# Shaping an antibody interface with a zinc-specific metallo-regulatory protein

The target is the zinc-specific metallo-regulatory protein from Bacillota: MTVEQALQLLKEKGYKYTGKREEMVRIFAQEKRYMSAREMLSRMQEEYPALSFDTVYRNLTLFTDLNIVEVTELGGERKYRFRCSMDEHHHHLICLSCGKTRHIRSCPLDGMFGQPDGFRITDHKFEIYGYCSDCEESHV

The starting antibody Fv, numbered sequentially along each chain: VH: DVQLQESGPSLVKPSQTLSLTCSVTGDSVADDLWSWIRKFPGNRLEYMGYVDEYGDLFYNPSLKSRISITRDTSKNQYYLDLNSVTTEDTATYYCANTFKGYWGQGTLVTVSA VL: DIVLTQSPATLSVTPGNSVSLSCRASQSVFDGLHWYQQKSHESPRLLIKYTTQLMSGIPSRFSGSGSGTDFTLSINSVETEDFGMYFCQQYSPSTITFGGGTKLEIK

Co-folded model of the target and the binder:
């Protein structure tokens, strides 16, 4: 997903362009990690000091429903990142400390179930959690 | 000092349009999200829809063919129109900003022949 | 649609005792669950936003917990002014729904 693709998708779905929506999308494109709504608010308040948490929350919910971002739960908190492919399913290694992600090139579950009788498989969820090398504890 | 006040008829006949006005003081209709919610007899709440600061609309899918929410930012008002009402539309209607916790007093509208 | 199921429908309690009210979502709403109180002949009153965030002016005996699909509103040492209806609510661009409510009444 690019910034331009995200803004075009919003337009196609009938949502108005705003500088706030563009800035949120640009922050996601720059960060390439899972971010909380509060982290996004903090970043957005540099340009929009009066921006409320509720406005950020509503736009993140919209972006999730439009598949502009994907959402996961880390430590009981909702976290968001830019969707990195147009494929409906993909998998990540997720750093528990900084939220940095790495793309898993293939789904390890593909082909495991075959085609079950009376059931059409449409999706699944599979993610791996750990710590990136930058966030591993160091000894002092 | 944010106040919301519903106004409109208390009685509407079946098949008519229910029209309500919300007058807002202490905040700007142009700058926030403003909602209509109703409470049926039996204490069931239904979120009807909103108009947001961008002018974007949300309508409850169960009402989408019948509901219209508009605003007049010069009067600092927003409006509900609900078409083709039946007795099942009898409820107390609230205007609100639910994210900030601002609610009007509510107005009972009875749909009766 | 995301259905919010509240239980019990009615909860009778002696003032001074503590209670818990349940709200269950038909699919994950993460932490996006809100709680309202409504007393007879009053407008709804927002108690808690985003599962745990107590609104200004709400007594500290109210608290929220949960995530995903299972949420709880807790009231420690219920007072007589706490009796009334309690609703949970969630927001999504595709649907915005309230739970069916729990009536808290004197035992």
């Amino acid at each position: 997903m690019t910034v331009e693709q995200a803004l075009q998708l919003l337009k196609e779905k009938g949502y108005k362009y705003t500088g706030k929506r563009e800035e949120m999308v640009r922050i996601f494109a720059q960060e390439k990690r899972y971010m909380s709504a509060r982290e996004m608010l903090s970043r957005m308040q540099e340009e929009y000091p009066a921006l409320s948490f509720d406005t950020v929350y509503r736009n993140l919910t919209l972006f999730t429903d439009l598949n502009i971002v994907e959402v996961t739960e880390l430590g009981g908190e909702r976290k968001y990142r830019f969707r990195c492919s147009m494929d409906e399913h993909h998998h990540h290694l997720i750093c528990l400390s900084c939220g940095k992600t790495r793309h898993i090139r293939s789904c390890p579950l593909d082909g495991m179930f075959g085609q079950p009788d009376g059931f059409r498989i449409t999706d699944h969820k599979f993610e791996i959690y750990g710590y990136c090398s930058d966030c591993e504890e160091s000894h002092v | 000092d944010v106040q919301l006040q519903e106004s409109g008829p208390s009685l509407v006949k079946p098949s008519q349009t229910l029209s309500l006005t919300c007058s807002v003081t202490g905040d700007s209709v142009a700058d926030d999200l403003w909602s209509w919610i109703r409470k049926f007899p039996g204490n069931r709440l239904e979120y009807m829809g909103y108009v947001d600061e961008y002018g974007d609309l949300f309508y409850n899918p169960s009402l989408k063919s019948r509901i219209s929410i508009t605003r007049d930012t010069s009067k600092n008002q927003y409006y509900l129109d609900l078409n083709s009402v039946t007795t099942e539309d009898t409820a107390t209607y609230y205007c609100a900003n639910t994210f900030k916790g601002y609610w009007g007093q509510g107005t009972l509208v009875t749909v009766s022949a | 649609d995301i259905v919010l199921t509240q239980s019990p429908a009615t909860l009778s309690v002696t003032p001074g005792n503590s209670v818990s009210l349940s709200c269950r979502a038909s699919q994950s709403v993460f932490d996006g669950l809100h709680w309202y109180q409504q007393k007879s002949h009053e407008s709804p009153r927002l108690l808690i936003k985003y599962t745990t965030q107590l609104m200004s002016g709400i007594p500290s005996r109210f608290s929220g917990s949960g995530s995903g699909t299972d949420f709880t509103l807790s009231i420690n040492s219920v007072e007589t002014e706490d009796f009334g209806m309690y609703f949970c609510q969630q927001y999504s661009p595709s649907t915005i729904t309230f739970g069916g409510g729990t009536k808290l009444e004197i035992k």

Every structure and outcome here is computed rather than measured, so read each as a plausible guess.

## The light-chain aromatics

The first candidate combines light-chain F30L and Y50D, and predicted binding drops sharply. In the starting design, our template, light-chain F30 lies against target V71 and R78, while light-chain Y50 rests on target F53 and Y57 and hydrogen-bonds to target D54. The candidate has no reliable pose. Losing both rings and placing a carboxylate near target D54 could each contribute.

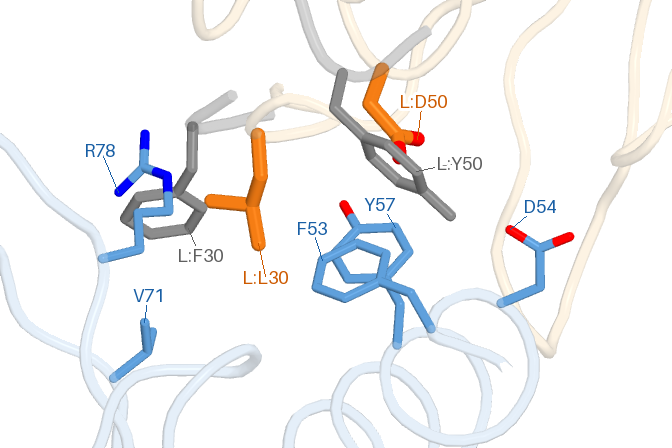
Light-chain F30L and Y50D, with old side chains in gray, new ones in orange, and target F53, D54, Y57, V71 and R78 in blue. Only one of the repeated predictions is pictured each time, with dashes for its possible hydrogen bonds; the text goes by what most predictions agree on, which may be fewer bonds.

Following light-chain F30K alone, predicted affinity decreases greatly relative to the template, and the binder cannot be placed with confidence. Lysine probably fits poorly because it replaces a flat, nonpolar surface with a positive charge beside target R78.

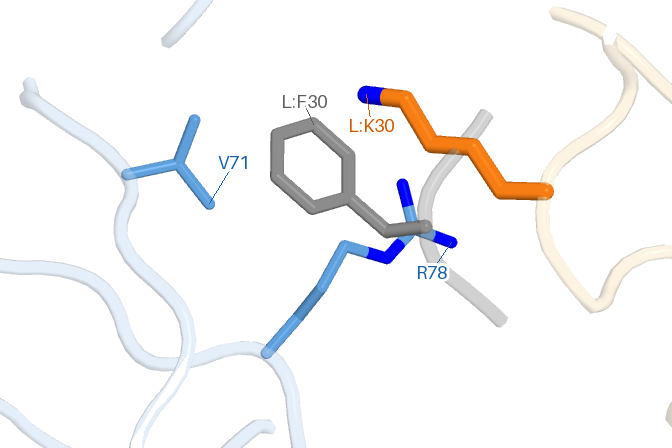
Light-chain F30K beside target V71 and R78.

## The second loop of each chain

The candidate bearing heavy-chain Y54K and light-chain Q53A is predicted to engage the target far less tightly than the template does. Heavy-chain Y54 sits against target T18 and R21 and makes a backbone hydrogen bond to target K16, whereas light-chain Q53 only grazes target R38. No dependable pose emerges. A lysine in that basic patch is the likelier cause, though neither change is tested alone.

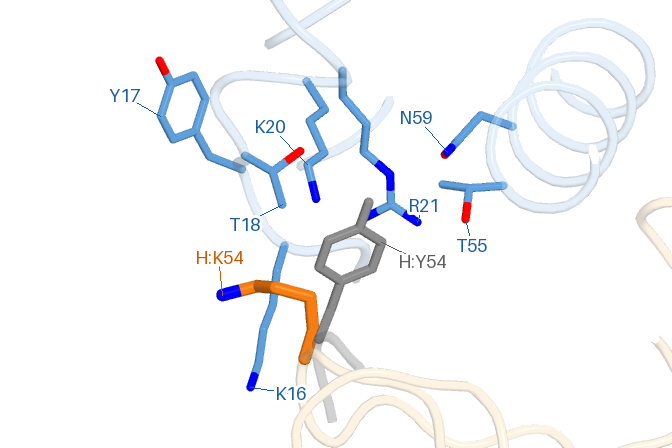
Heavy-chain Y54K laid onto the template's pose, near target K16, T18, K20 and R21.

## Around target Y57 and R58

Together, light-chain D31E and Y91F seem to enhance predicted affinity. Both original residues merely brush the target. Light-chain E31, one methylene longer, now lies against target Y57 and hydrogen-bonds to the backbone of target R78. Light-chain F91, lacking the hydroxyl, settles against target R58, and light-chain S94 gains a hydrogen bond to target D65. Extra reach and closer packing may both help, and both changes enter the template.

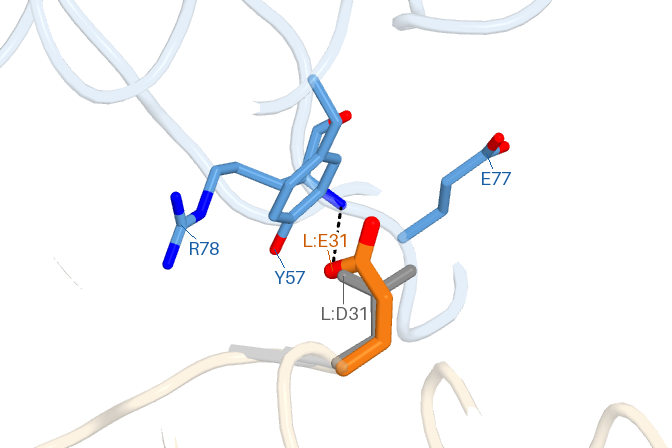
Light-chain D31E with target Y57, E77 and R78.

Given heavy-chain L33P and Y54W, modelled binding rises. The proline, in CDR-H1, meets target R58 as the leucine did. In CDR-H2, tryptophan gives up the tyrosine's current hydrogen bond to target N59 but spreads across target T18, K20, R21, T55 and N59. Its broad ring plausibly suits the carbon-rich portions of these polar side chains.

Nearby, heavy-chain Y50 now touches target R58, heavy-chain D52 forms a salt bridge with target R21, and heavy-chain D56 meets target K16. The credit belongs to the pair, and both changes are carried forward.

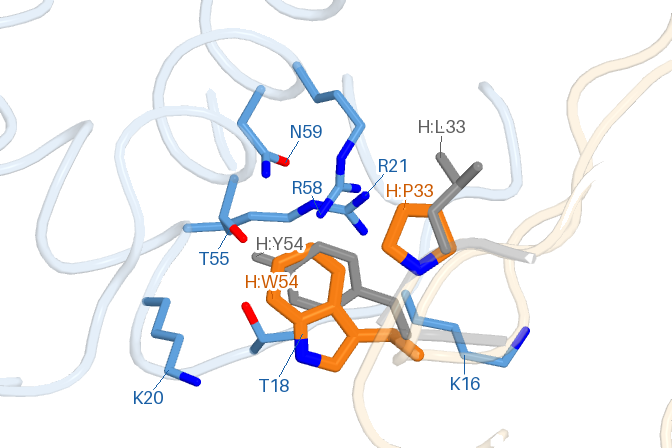
Heavy-chain Y54W and L33P among target K16, T18, K20, R21, T55, R58 and N59.

## CDR-H2 and CDR-L3

Following heavy-chain F58R and light-chain S92L, computed affinity decreases from the template's. The arginine trades ring contact with target Y15 for a salt bridge to target D65, and the leucine reaches target R78 where serine only skimmed target T61. Heavy-chain W54 gains a backbone hydrogen bond to target K16 but leaves target K20, and heavy-chain D56 stops packing against target K16. The new contacts apparently fail to repay the lost packing.

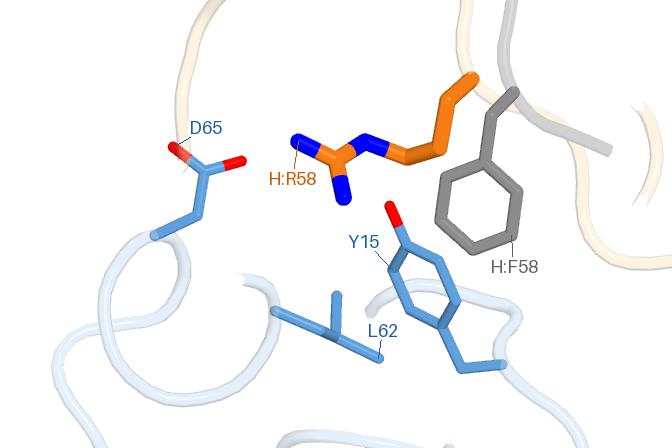
Heavy-chain F58R with target Y15, L62 and D65.

With heavy-chain E53H and F58I, the binder is expected to hold the target much less tightly than the template does. Heavy-chain E53 hydrogen-bonds to target T55 and pairs with the charge of target R58. Histidine, mostly neutral, is unlikely to sustain that pairing, and isoleucine offers target Y15 no ring. Without a trustworthy pose, both explanations remain inferences.

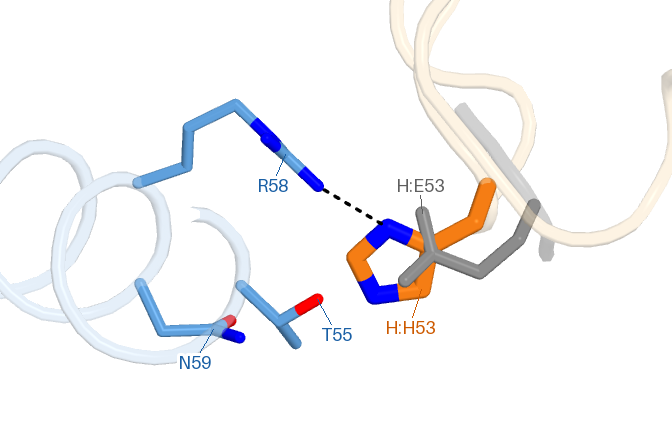
Heavy-chain E53H with target T55, R58 and N59.

Heavy-chain D56Y with light-chain S92T seems to diminish predicted affinity severely. The aspartate lies against target Y15 and K16, hydrogen-bonds to the latter's backbone, and forms salt bridges with target K16 and R21. Tyrosine keeps target Y15 but otherwise turns to target L62 and D65, while heavy-chain W54 and F58 lose target K20 and Y15, respectively. The threonine makes only glancing contact, so the missing negative charge is the stronger suspect.

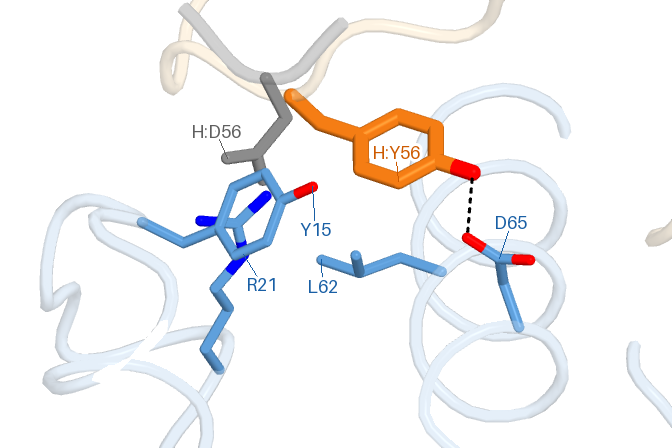
Heavy-chain D56Y, with the template laid onto the candidate's pose, near target Y15, R21, L62 and D65.

## The heavy chain at target D54 and R58

Predicted binding drops with heavy-chain K100L in CDR-H3. The lysine has no steady partner on the target, the leucine hardly reaches target D54, and heavy-chain W54 slips off target K20. The local contacts do not readily explain this result.

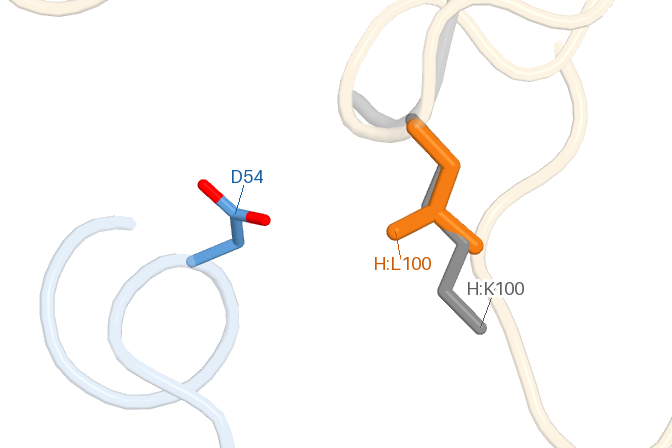
Heavy-chain K100L near target D54.

After heavy-chain P33A, modelled affinity decreases steeply against the template. Alanine still meets target R58. Heavy-chain D32 even gains a salt bridge to that arginine, and light-chain V29 a backbone hydrogen bond to target R78. However, heavy-chain D56 and F58 lose their packing against target K16 and Y15, respectively. Proline restricts the backbone, so its value may lie in holding the neighbouring loops in place.

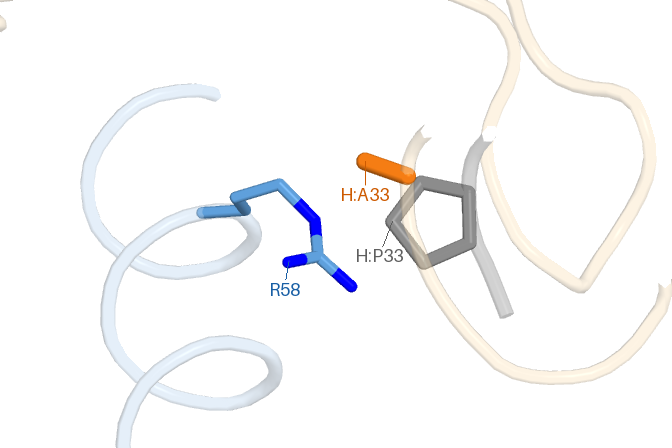
Heavy-chain P33A beside target R58.

The candidate carrying heavy-chain E53K and light-chain G32N is predicted to engage the target far less tightly than the template, and its placement is uncertain. Lysine reverses the charge facing target R58, presumably breaking the same salt bridge that histidine would. Asparagine also adds bulk where glycine just brushes target Y57, which may contribute.

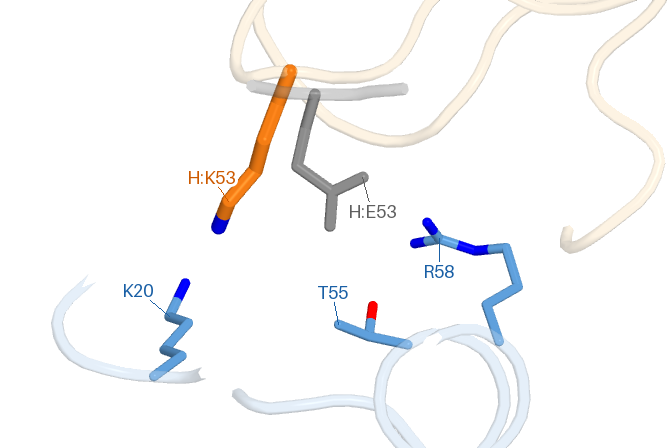
Heavy-chain E53K laid onto the template's pose, near target K20, T55 and R58.

## The tip of CDR-L3

Light-chain P93V seems to enhance computed affinity. The template's proline rests on target T64, while valine only skims target T61 and D65. The gains appear on either side, where light-chain S92 and S94 form backbone hydrogen bonds to target R78 and D65, respectively. Removing the proline ring probably lets the loop adjust its backbone. This change joins the template.

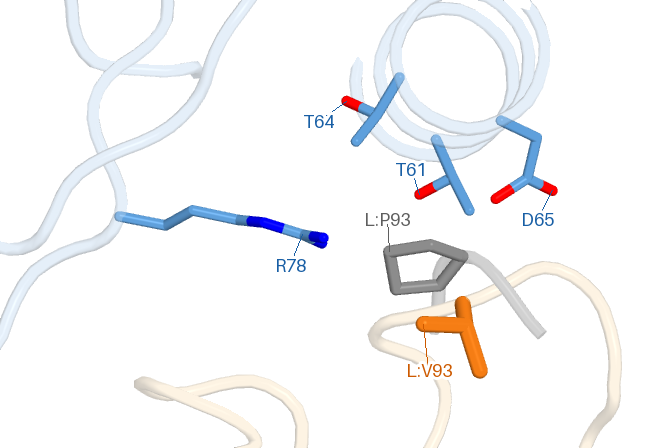
Light-chain P93V with target T61, T64, D65 and R78.

## The rings around target D54

Given heavy-chain F99A and light-chain Y50D, predicted binding falls far below the template's, with no convincing pose. Heavy-chain F99 covers target D54 and R58, which alanine is probably too small to do. The aspartate again removes the ring against target F53 and Y57 and brings like charge toward target D54. The two effects cannot be separated.

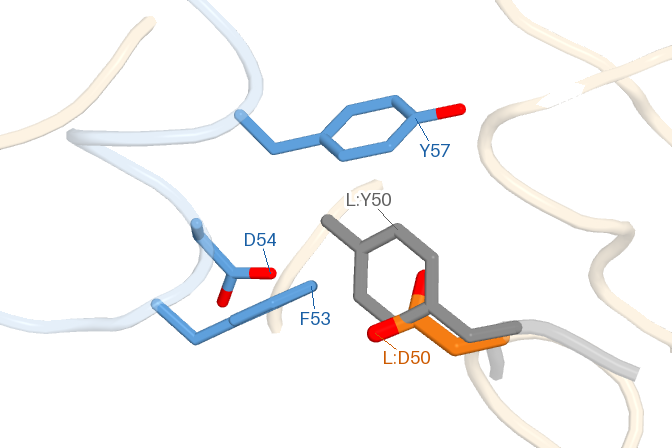
Light-chain Y50D laid onto the template's pose, near target F53, D54 and Y57.

Following light-chain Y50V and S92T, expected affinity decreases greatly from the template's, again without a reliable pose. Valine is uncharged but supplies neither tyrosine's ring nor its hydroxyl for target D54, suggesting that repulsion is not the only concern here. Threonine could also disturb the backbone hydrogen bond from light-chain S92 to target R78.

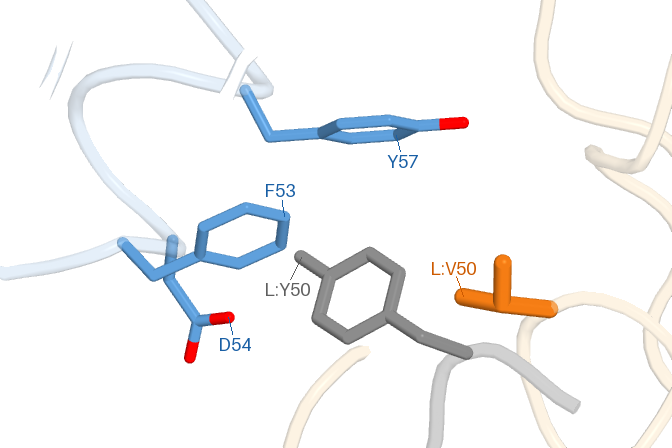
Light-chain Y50V with target F53, D54 and Y57.

## The whole interface

The best design carries heavy-chain L33P and Y54W with light-chain D31E, Y91F and P93V, and is predicted to bind far better than the start: VH: DVQLQESGPSLVKPSQTLSLTCSVTGDSVADDPWSWIRKFPGNRLEYMGYVDEWGDLFYNPSLKSRISITRDTSKNQYYLDLNSVTTEDTATYYCANTFKGYWGQGTLVTVSA VL: DIVLTQSPATLSVTPGNSVSLSCRASQSVFEGLHWYQQKSHESPRLLIKYTTQLMSGIPSRFSGSGSGTDFTLSINSVETEDFGMYFCQQFSVSTITFGGGTKLEIK

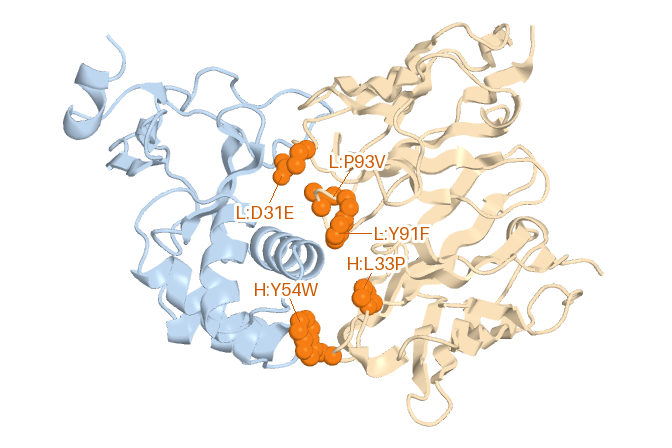
The final complex, with the target in pale blue, the binder in pale orange and the changed side chains as orange spheres.

The predictions favor acidic side chains opposite the target's basic ones: heavy-chain D52 and D56 at target R21, and heavy-chain E53 at target R58. Around these they favor broad rings, with heavy-chain W54 over target T18 and R21, heavy-chain F58 on target Y15, and heavy-chain F99 on target D54 and R58. Likewise, light-chain F30 covers target R78, light-chain Y50 meets target F53, D54 and Y57, and light-chain F91 meets target Y57, R58 and T61. Light-chain E31 reaches the backbone of target R78, and light-chain K49 pairs with target D54.

Loop shape appears to matter too, with proline preferred at heavy-chain 33 and valine at light-chain 93. These preferences, along with light-chain F30 and heavy-chain K100, rest on single changes, while the others rest on paired changes or contacts alone. The predictions argue against placing lysine beside the target's arginines, shrinking the interface rings, or giving up established salt bridges and packing to reach target D65 from the heavy chain.